# Side-chain replacements in a minibinder against thymidylate kinase

The surface that the binder covered on bacterial thymidylate kinase was made mostly of helices and loops. It mixed acidic and basic side chains with exposed backbone groups and small hydrophobic patches. The binder, an 83-residue miniprotein, met it with both helices and loops of its own. All structures and binding outcomes described here were computed, not measured.

Target sequence: MMGILIAVEGVDASGKQTQTELLYQHLINKGIDVRRLSFPVYTSDSSAGVRMYLNGELSERAEDITAYAASSLFAADRFLSYKSDWGKDYENGKLILCDRYVGSNMIHQACKLEGEEKDKFLDWLDDFEFGIYSLPKPDLTLFLDMPPEKGRELIAARRNKIDNSEQHDIHERDSAYLEKSYHNACAVADKFGWTRVCCVDGDKIRTVEDISREICAIADKVLKN

Starting binder sequence: MTEKEKKIFLELYDAGEKLPPGLRAVVTDEEIKELVEKLKEYGVTISKKDLREVIYAVEQNGEDMIDEAMEAVIKKLYELADR

Predicted structure:
């Protein structure tokens, strides 16, 4: 009997790592046999191509590598680690909790494209990872919807707490990428029917505990089915 | 974490922000060399190869700046560094 796969997706500063940890603890406390994964699997040969790309070994500029070429490296990391490692756990009925999965490949590589070309790319990538590579489709994809302006405020506050300095604006290039990746994430979530978890209530960021209660309730419903 | 360790973490974090997939940036060999030299100013000697492993850990575990995750990153740095 195949297992269950839950993916937690979100742009930088969405609280993805925090919420994945809380969901993991929730599942463990319920006695569920859970394996937590993060992608890319940097410690494995499965990510060798990804590491060459990120280290600038293929090009010093990420934009010189097409969305199709770059995404295929990230997809290969998932396929290779599935066949050589975590696939057995999934096929033996474990719950796989992913901090990032196929959705992150869609969000970030689609930033290289616009309009109809982006839509064609997303359809291709969906079939490549889930069809050709036959990777498991998530039973639940949680998209942590943190608006970019609020995400920037959160990053700035966290940094100021660490270095005890004046508030600094984040780098303009980083802010532009956050905007672009957020809009792509929303589009991908709509296109593929992900479960959106709104991280704000009006003008305020929701508490970590409040968001976690919603996420855990959603996950519990999936497990009951 | 000490004040020195907090500063080290932020240097690693800023390098790690260049790792997201997509169009944003890569961490080149020249940039990693510069970070190796900067860490020497904090009393940490680490190879380029090992430093890249620490940066990957920051990307996966340090983004939300949770105390336990930051401490784990610093611990990994010390384990890989020459003492």
């Amino acid at each position: 009997m195949m297992g269950i796969l839950i993916a937690v997706e979100g742009v930088d500063a969405s609280g993805k790592q925090t919420q994945t940890e809380l969901l993991y603890q929730h599942l463990i406390n319920k006695g569920i046999d859970v394996r937590r994964l993060s992608f890319p699997v940097y410690t494995s040969d499965s990510s060798a191509g990804v590491r060459m790309y990120l280290n600038g070994e293929l090009s010093e500029r990420a934009e010189d590598i097409t969305a199709y070429a770059a995404s295929s490296l990230f997809a290969a990391d998932r396929f290779l680690s599935y066949k050589s490692d975590w696939g057995k756990d999934y096929e033996n009925g474990k719950l796989i909790l992913c901090d990032r999965y196929v959705g992150s490949n869609m969000i970030h590589q689609a930033c290289k494209l616009e309009g109809e070309e982006k839509d064609k790319f997303l359809d291709w990538l969906d079939d490549f990872e889930f069809g050709i590579y036959s990777l498991p489709k998530p039973d639940l994809t949680l998209f942590l919807d943190m608006p970019p302006e609020k995400g920037r405020e959160l990053i700035a506050a966290r940094r100021n707490k660490i270095d005890n300095s004046e508030q600094h604006d984040i780098h303009e290039r980083d802010s532009a990428y956050l905007e672009k990746s957020y809009h792509n994430a929303c589009a991908v979530a709509d296109k593929f029917g992900w479960t959106r978890v709104c991280c704000v209530d009006g003008d305020k960021i929701r508490t970590v505990e409040d968001i976690s209660r919603e996420i855990c309730a959603i996950a519990d419903k999936v497990l009951k089915n | 974490m000490t004040e020195k360790e907090k500063k080290i973490f932020l240097e690693l974090y800023d390098a790690g922000e260049k790792l997201p997939p997509g169009l944003r940036a890569v961490v080149t060999d020249e940039e990693i060399k510069e970070l190796v030299e900067k860490l020497k100013e904090y009393g940490v000697t680490i190879s380029k190869k090992d430093l890249r492993e620490v940066i990957y850990a920051v990307e996966q575990n340090g983004e939300d700046m949770i105390d336990e995750a930051m401490e784990a990153v610093i611990k990994k740095l010390y384990e890989l560094a020459d003492r």

Each design made one replacement in the parent sequence, meaning the best binder up to that point, and was compared with it.

## 1. E to T at position 63

Replacing E with T at position 63 was predicted to weaken binding. In this binder loop, E63 had formed a salt bridge with target K16 and a backbone hydrogen bond to target Q17, although it lay near the like charge of target D12. T63 gave up these contacts to pack against and hydrogen-bond with target R158. Binder Q60 also lost its backbone bond to Q17. The short, branched threonine may have seated the loop less well, and it was not kept.

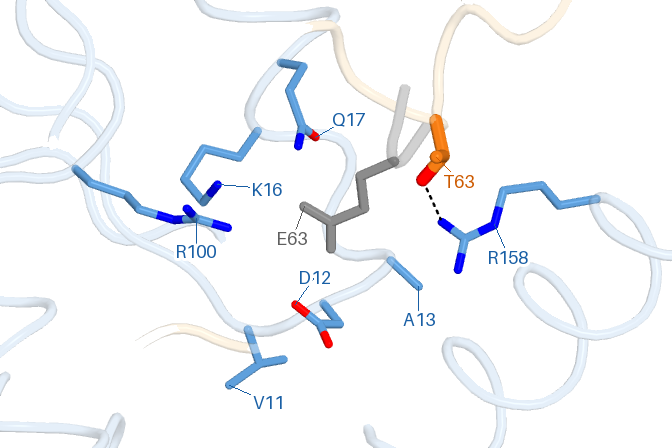
E to T at position 63 near target D12, K16, Q17 and R158, with the old side chain in gray, the new one in orange and target residues in blue. These views use one predicted model apiece and draw its polar contacts as dashes; a bond that most other predictions lack is treated as absent in the text.

## 2. E to Q at position 63

With E changed to Q at position 63, predicted binding stayed about the same. Glutamine, a neutral residue of similar shape, preserved the backbone hydrogen bond to target Q17. It removed both the attraction to target K16 and the repulsion from target D12, which may have cancelled out. Shape therefore seemed to matter more here than charge. The parent sequence retained E63.

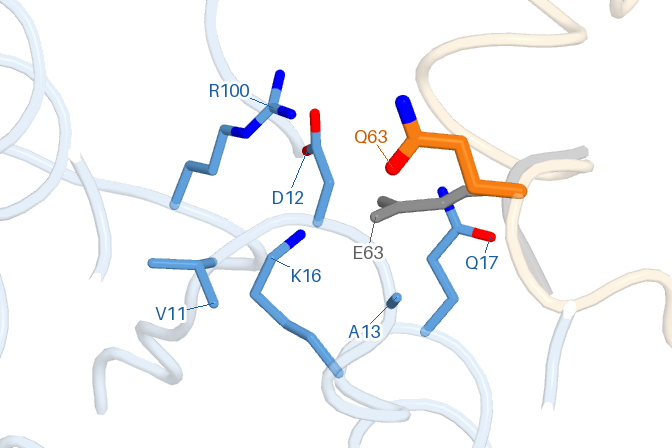
E to Q at position 63, with target D12, K16, Q17 and R100.

## 3. Y to F at position 13

The replacement of Y with F at position 13 made no appreciable difference to predicted binding. Y13, in the binder's first helix, only grazed target R159, and F13 was similarly loose against target I155 and R159. The tyrosine hydroxyl apparently contributed little in this setting. Y13 stayed.

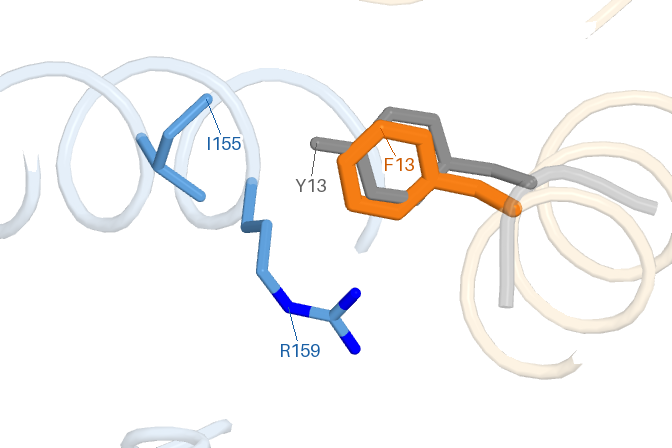
Y to F at position 13, beside target I155 and R159.

## 4. L to G at position 23

Changing L to G at position 23 made the binder more likely to bind, by the model. The leucine, in a binder loop, had made only glancing contact with target A62, E63 and K112. G23 formed a backbone hydrogen bond to target Y53, while binder G22 gained one to target Q109 and binder P21 packed against target S104. Glycine has no side chain and permits unusual backbone angles, which probably let the loop settle closer. This design became the parent sequence.

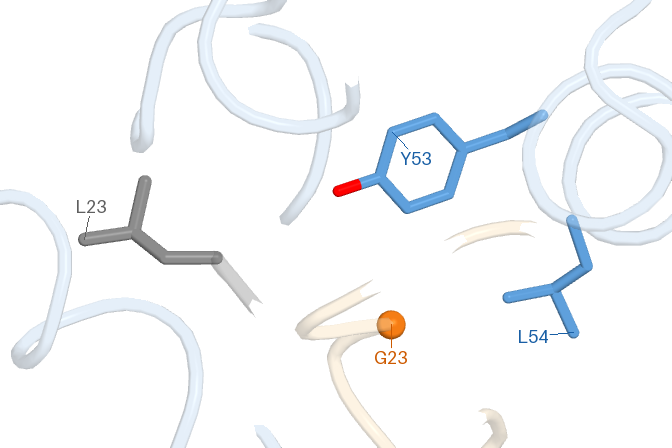
L to G at position 23 near target Y53 and L54, with the old binder laid onto the new pose.

## 5. D to K at position 29

The design with D changed to K at position 29 was predicted to bind far worse. D29, in the binder's second helix, had merely brushed target N55, yet with lysine the model found no reliable placement for the binder. So slight a contact did not explain the loss, though the charge reversal may have disturbed the binder itself. The replacement was discarded.

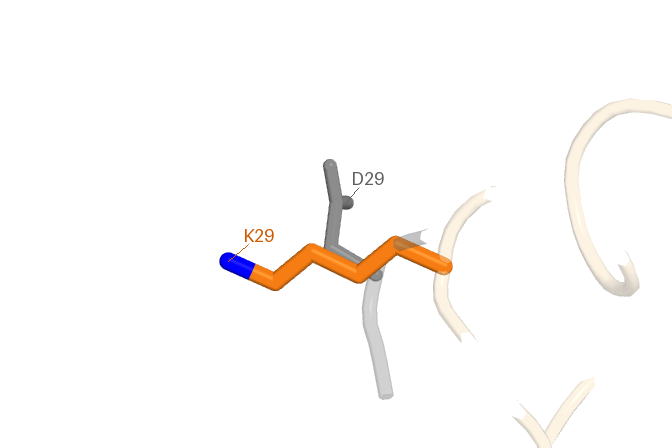
D to K at position 29, with no target residue close enough to be drawn.

## 6. G to L at position 22

Replacing G with L at position 22 left the binder about as likely to bind, by the model. G22 had made backbone hydrogen bonds to target Y53 and Q109. Leucine kept the bond to Q109 and nestled against target F74, S104, N105 and H108, but the bond to Y53 disappeared, as did the contact of binder P21 with S104. There was room for a hydrophobic side chain, but its gains seemed to be offset. G22 was retained.

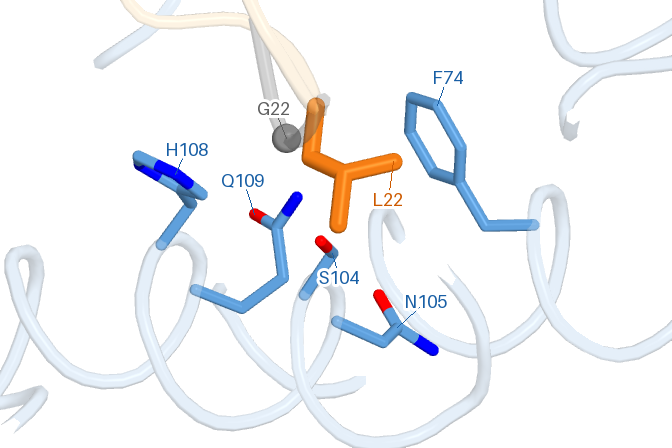
G to L at position 22, among target F74, S104, N105, H108 and Q109.

## 7. L to V at position 10

Predicted binding was essentially unchanged when L became V at position 10. From the binder's first helix, L10 had rested against target R159, I162 and D163, and the shorter valine no longer reached I162. Elsewhere, binder Y13 gained packing with target I155, while binder D64 lost its salt bridge to target R158. This site appeared to tolerate either aliphatic residue, and the parent sequence kept leucine.

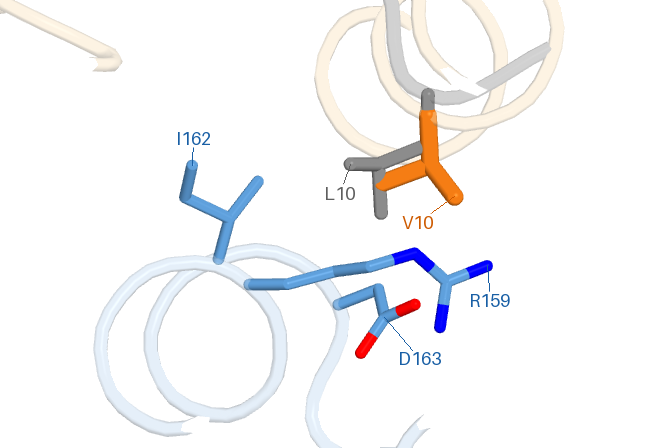
L to V at position 10, facing target R159, I162 and D163.

## 8. E to Y at position 3

The change from E to Y at position 3 had little effect on predicted binding. E3, near the binder's amino terminus, had no persistent contact with the target. The tyrosine ring lay against target D163, but a charged residue at the rim of an interface probably offers little hydrophobic surface to bury. Y3 was not carried forward.

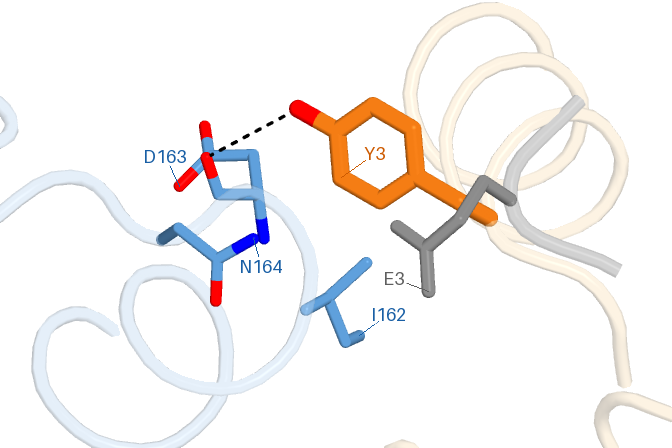
E to Y at position 3, near target I162, D163 and N164.

## 9. G to S at position 62

Replacing G with S at position 62 was predicted to strengthen binding. The loop residue itself did little directly: glycine had skimmed target Q17, and serine skimmed Q17 and R158. The larger change was at binder Y13, which now hydrogen-bonded to target R158 and packed against R158 and I162. Among the losses were binder K6's contact with I162 and a salt bridge between binder E63 and target R100.

Serine restricts the backbone more than glycine does, so it may have acted indirectly, favoring an arrangement that engaged Y13. The parent sequence now carried G23 and S62.

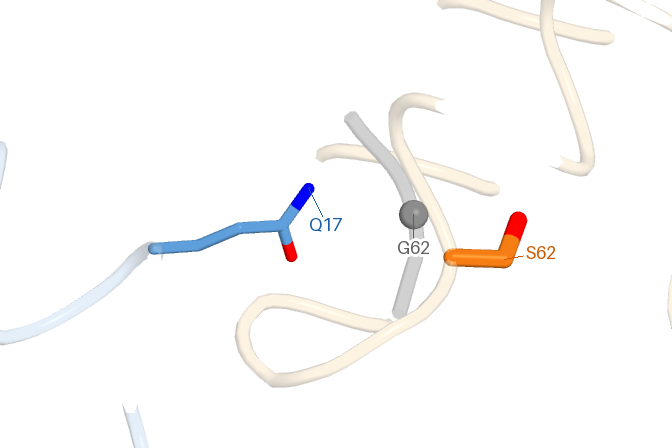
G to S at position 62, beside target Q17.

## 10. D to K at position 29

In the new parent sequence, changing D to K at position 29 again made the binder far less likely to bind, by the model. As before, aspartate had only a marginal contact with target N55, and the lysine variant could not be placed with confidence. The repetition strengthened the case against lysine here without revealing the cause. D29 remained.

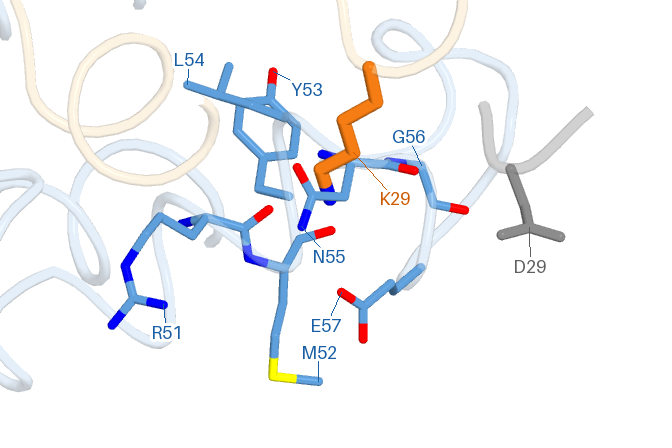
D to K at position 29, with the variant laid onto the earlier design's pose near target R51 through E57.

## 11. Q to K at position 60

The replacement of Q with K at position 60 was predicted to weaken binding greatly. Q60, in the binder's third helix, had hydrogen-bonded through its side chain to the backbone of target P40, and through its own backbone to target Q17. Lysine still lay against target S38 and Y42 but made neither bond. Binder Y13 also lost its hold on target R158 and I162. The site seemed to need a neutral amide rather than a longer, positive side chain, and Q60 was kept.

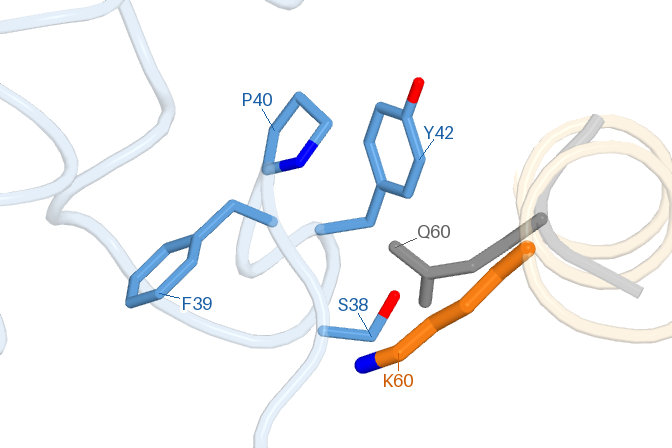
Q to K at position 60, against target S38, F39, P40 and Y42.

## 12. R to Q at position 52

With R changed to Q at position 52, the binder was predicted to bind worse. R52, also in the third helix, had hydrogen-bonded to both the side chain and the backbone of target N55. Glutamine still touched N55 but formed no such bonds, probably because it lacked the reach and the multiple donors of arginine. Binder Y13 again let go of target R158 and I162. The parent sequence was unchanged.

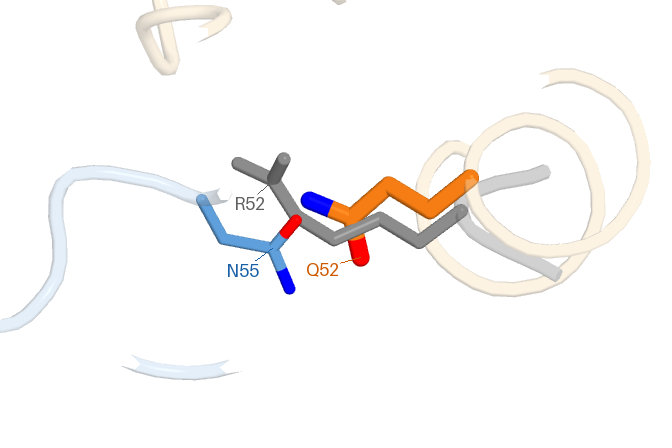
R to Q at position 52, next to target N55.

## 13. E to D at position 59

Shortening E to D at position 59 was predicted to weaken binding. Like glutamate, aspartate in this third-helix position formed a salt bridge with target R100 and both hydrogen-bonded to and packed against target Y42. It even added a backbone bond to target Q17, so its own contacts did not explain the result. Reaching the same partners with a shorter side chain may have shifted the binder, since binder Y13 lost its contacts with target R158 and I162. E59 stayed.

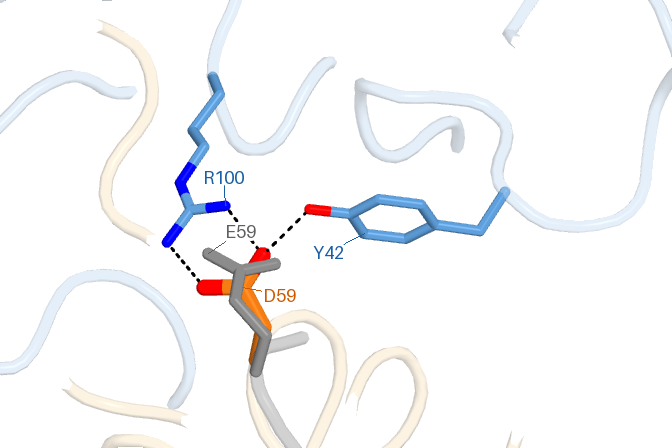
E to D at position 59, with target Y42 and R100.

## 14. P to R at position 20

The design with P changed to R at position 20 was predicted to bind better. P20, at the end of the binder's first helix, had no lasting contact with the target. Arginine reached target D12 and formed a salt bridge, which apparently outweighed its proximity to the positive target R158. Binder P21 moved its packing from target R100 to Y177, and binder E63 regained its salt bridge with R100. R20 joined G23 and S62 in the parent sequence.

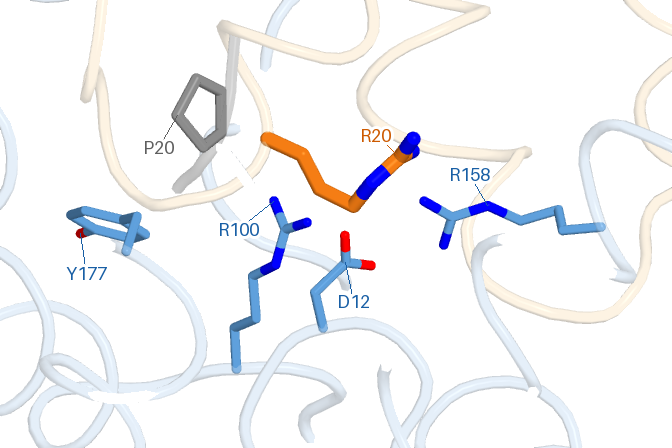
P to R at position 20, among target D12, R100, R158 and Y177.

## 15. P to L at position 21

Changing P to L at position 21 left the binder less likely to bind, by the model. The loop proline had sat against target H108 and Y177. Leucine kept those contacts, added packing with target D12 and made a backbone hydrogen bond to Y177, but binder Y13 disengaged from target R158 and I162. The rigidity of proline may have been worth more than the extra local contacts. P21 was retained.

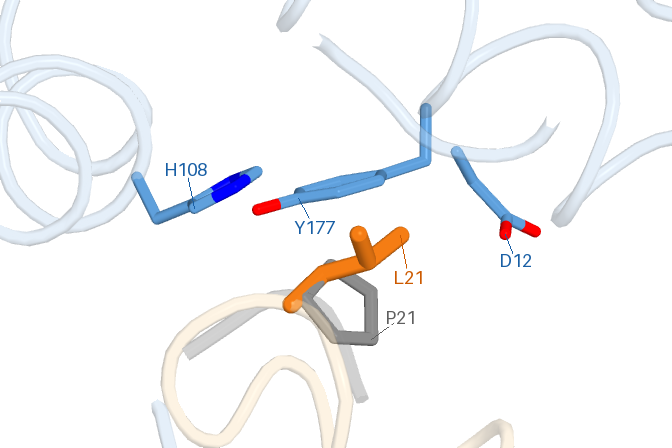
P to L at position 21, near target D12, H108 and Y177.

## 16. I to K at position 66

Replacing I with K at position 66 was predicted to weaken binding. I66, in the binder's fourth helix, had packed against target R158, K161 and I162. Lysine left that patch and only grazed target T18, and binder Y13 lost its contacts with the patch too. The aliphatic stems of arginine and lysine can support a hydrophobic partner, whereas their charged tips would be expected to repel another lysine. I66 was kept.

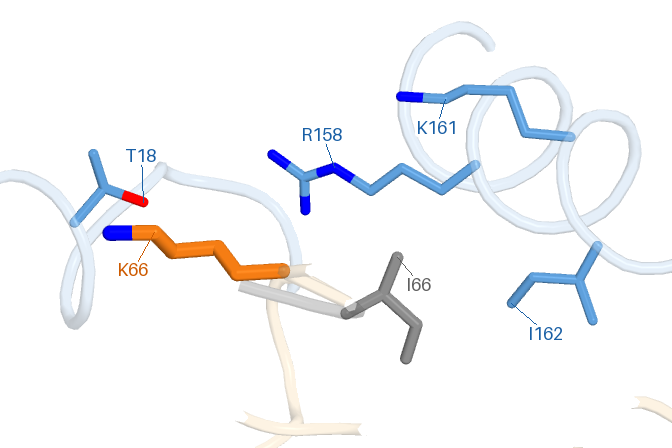
I to K at position 66, with target T18, R158, K161 and I162.

## 17. E to R at position 3

The binder was predicted to bind worse after E became R at position 3. Glutamate had scarcely touched target N164, and arginine found no consistent partner, so direct contacts did not account for the loss. Binder Y13 once more released target R158 and I162 as binder K6 returned to I162. That exchange had accompanied several unfavorable replacements and may have marked a poorer overall fit. R3 was not adopted.

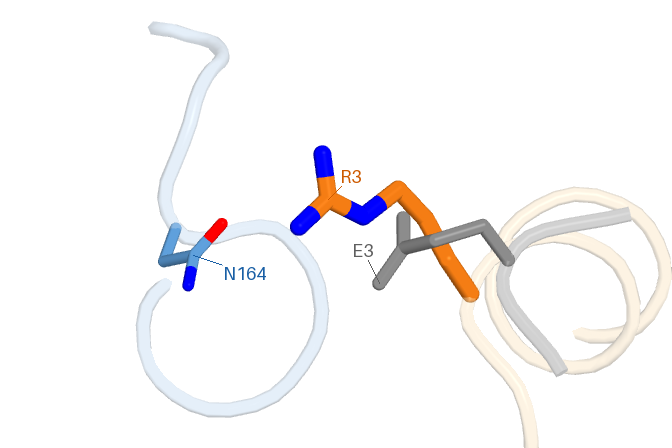
E to R at position 3, near target N164.

## The resulting binder

Design 14 was the best overall. It combined L to G at position 23, G to S at position 62 and P to R at position 20. It was predicted to bind far better than the starting binder, and its interface was modelled with confidence.

Final binder sequence: MTEKEKKIFLELYDAGEKLRPGGRAVVTDEEIKELVEKLKEYGVTISKKDLREVIYAVEQNSEDMIDEAMEAVIKKLYELADR

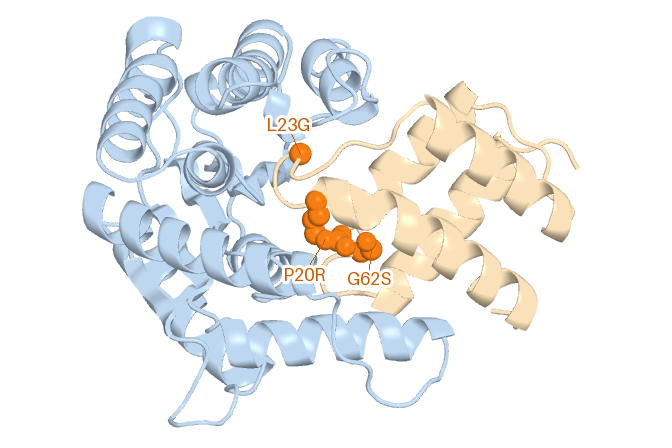
The whole final complex, with the target in pale blue, the binder in pale orange and the side chains that differ from the start as orange spheres.

## What the target asks of a binder

The predictions favored precisely fitted polar groups along the binder's third helix: arginine at 52 for target N55, glutamate at 59 for target Y42 and R100, and glutamine at 60 for the backbone of target P40. In the following loop they favored serine at 62 and either glutamate or glutamine at 63, with the binder backbone bonded to target Q17.

Around the end of the first helix, they favored arginine at 20 to pair with target D12, proline at 21 against target H108 and Y177, and glycine at 23 to bring the backbone to target Y53. The patch around target R158 and I162 suited hydrophobic and aromatic partners, notably binder I66 and Y13. Leucine at 22, valine at 10 and tyrosine at 3 were tolerated without predicted gain.

Above all, the predictions argued against lysine at binder positions 29 and 60. They also disfavored lysine at 66, arginine at 3, leucine at 21, and the shorter side chains tried at 52, 59 and 63. Extra contacts at a replaced residue were not enough, as the model tended to favor designs that also preserved the fit of the rest of the interface.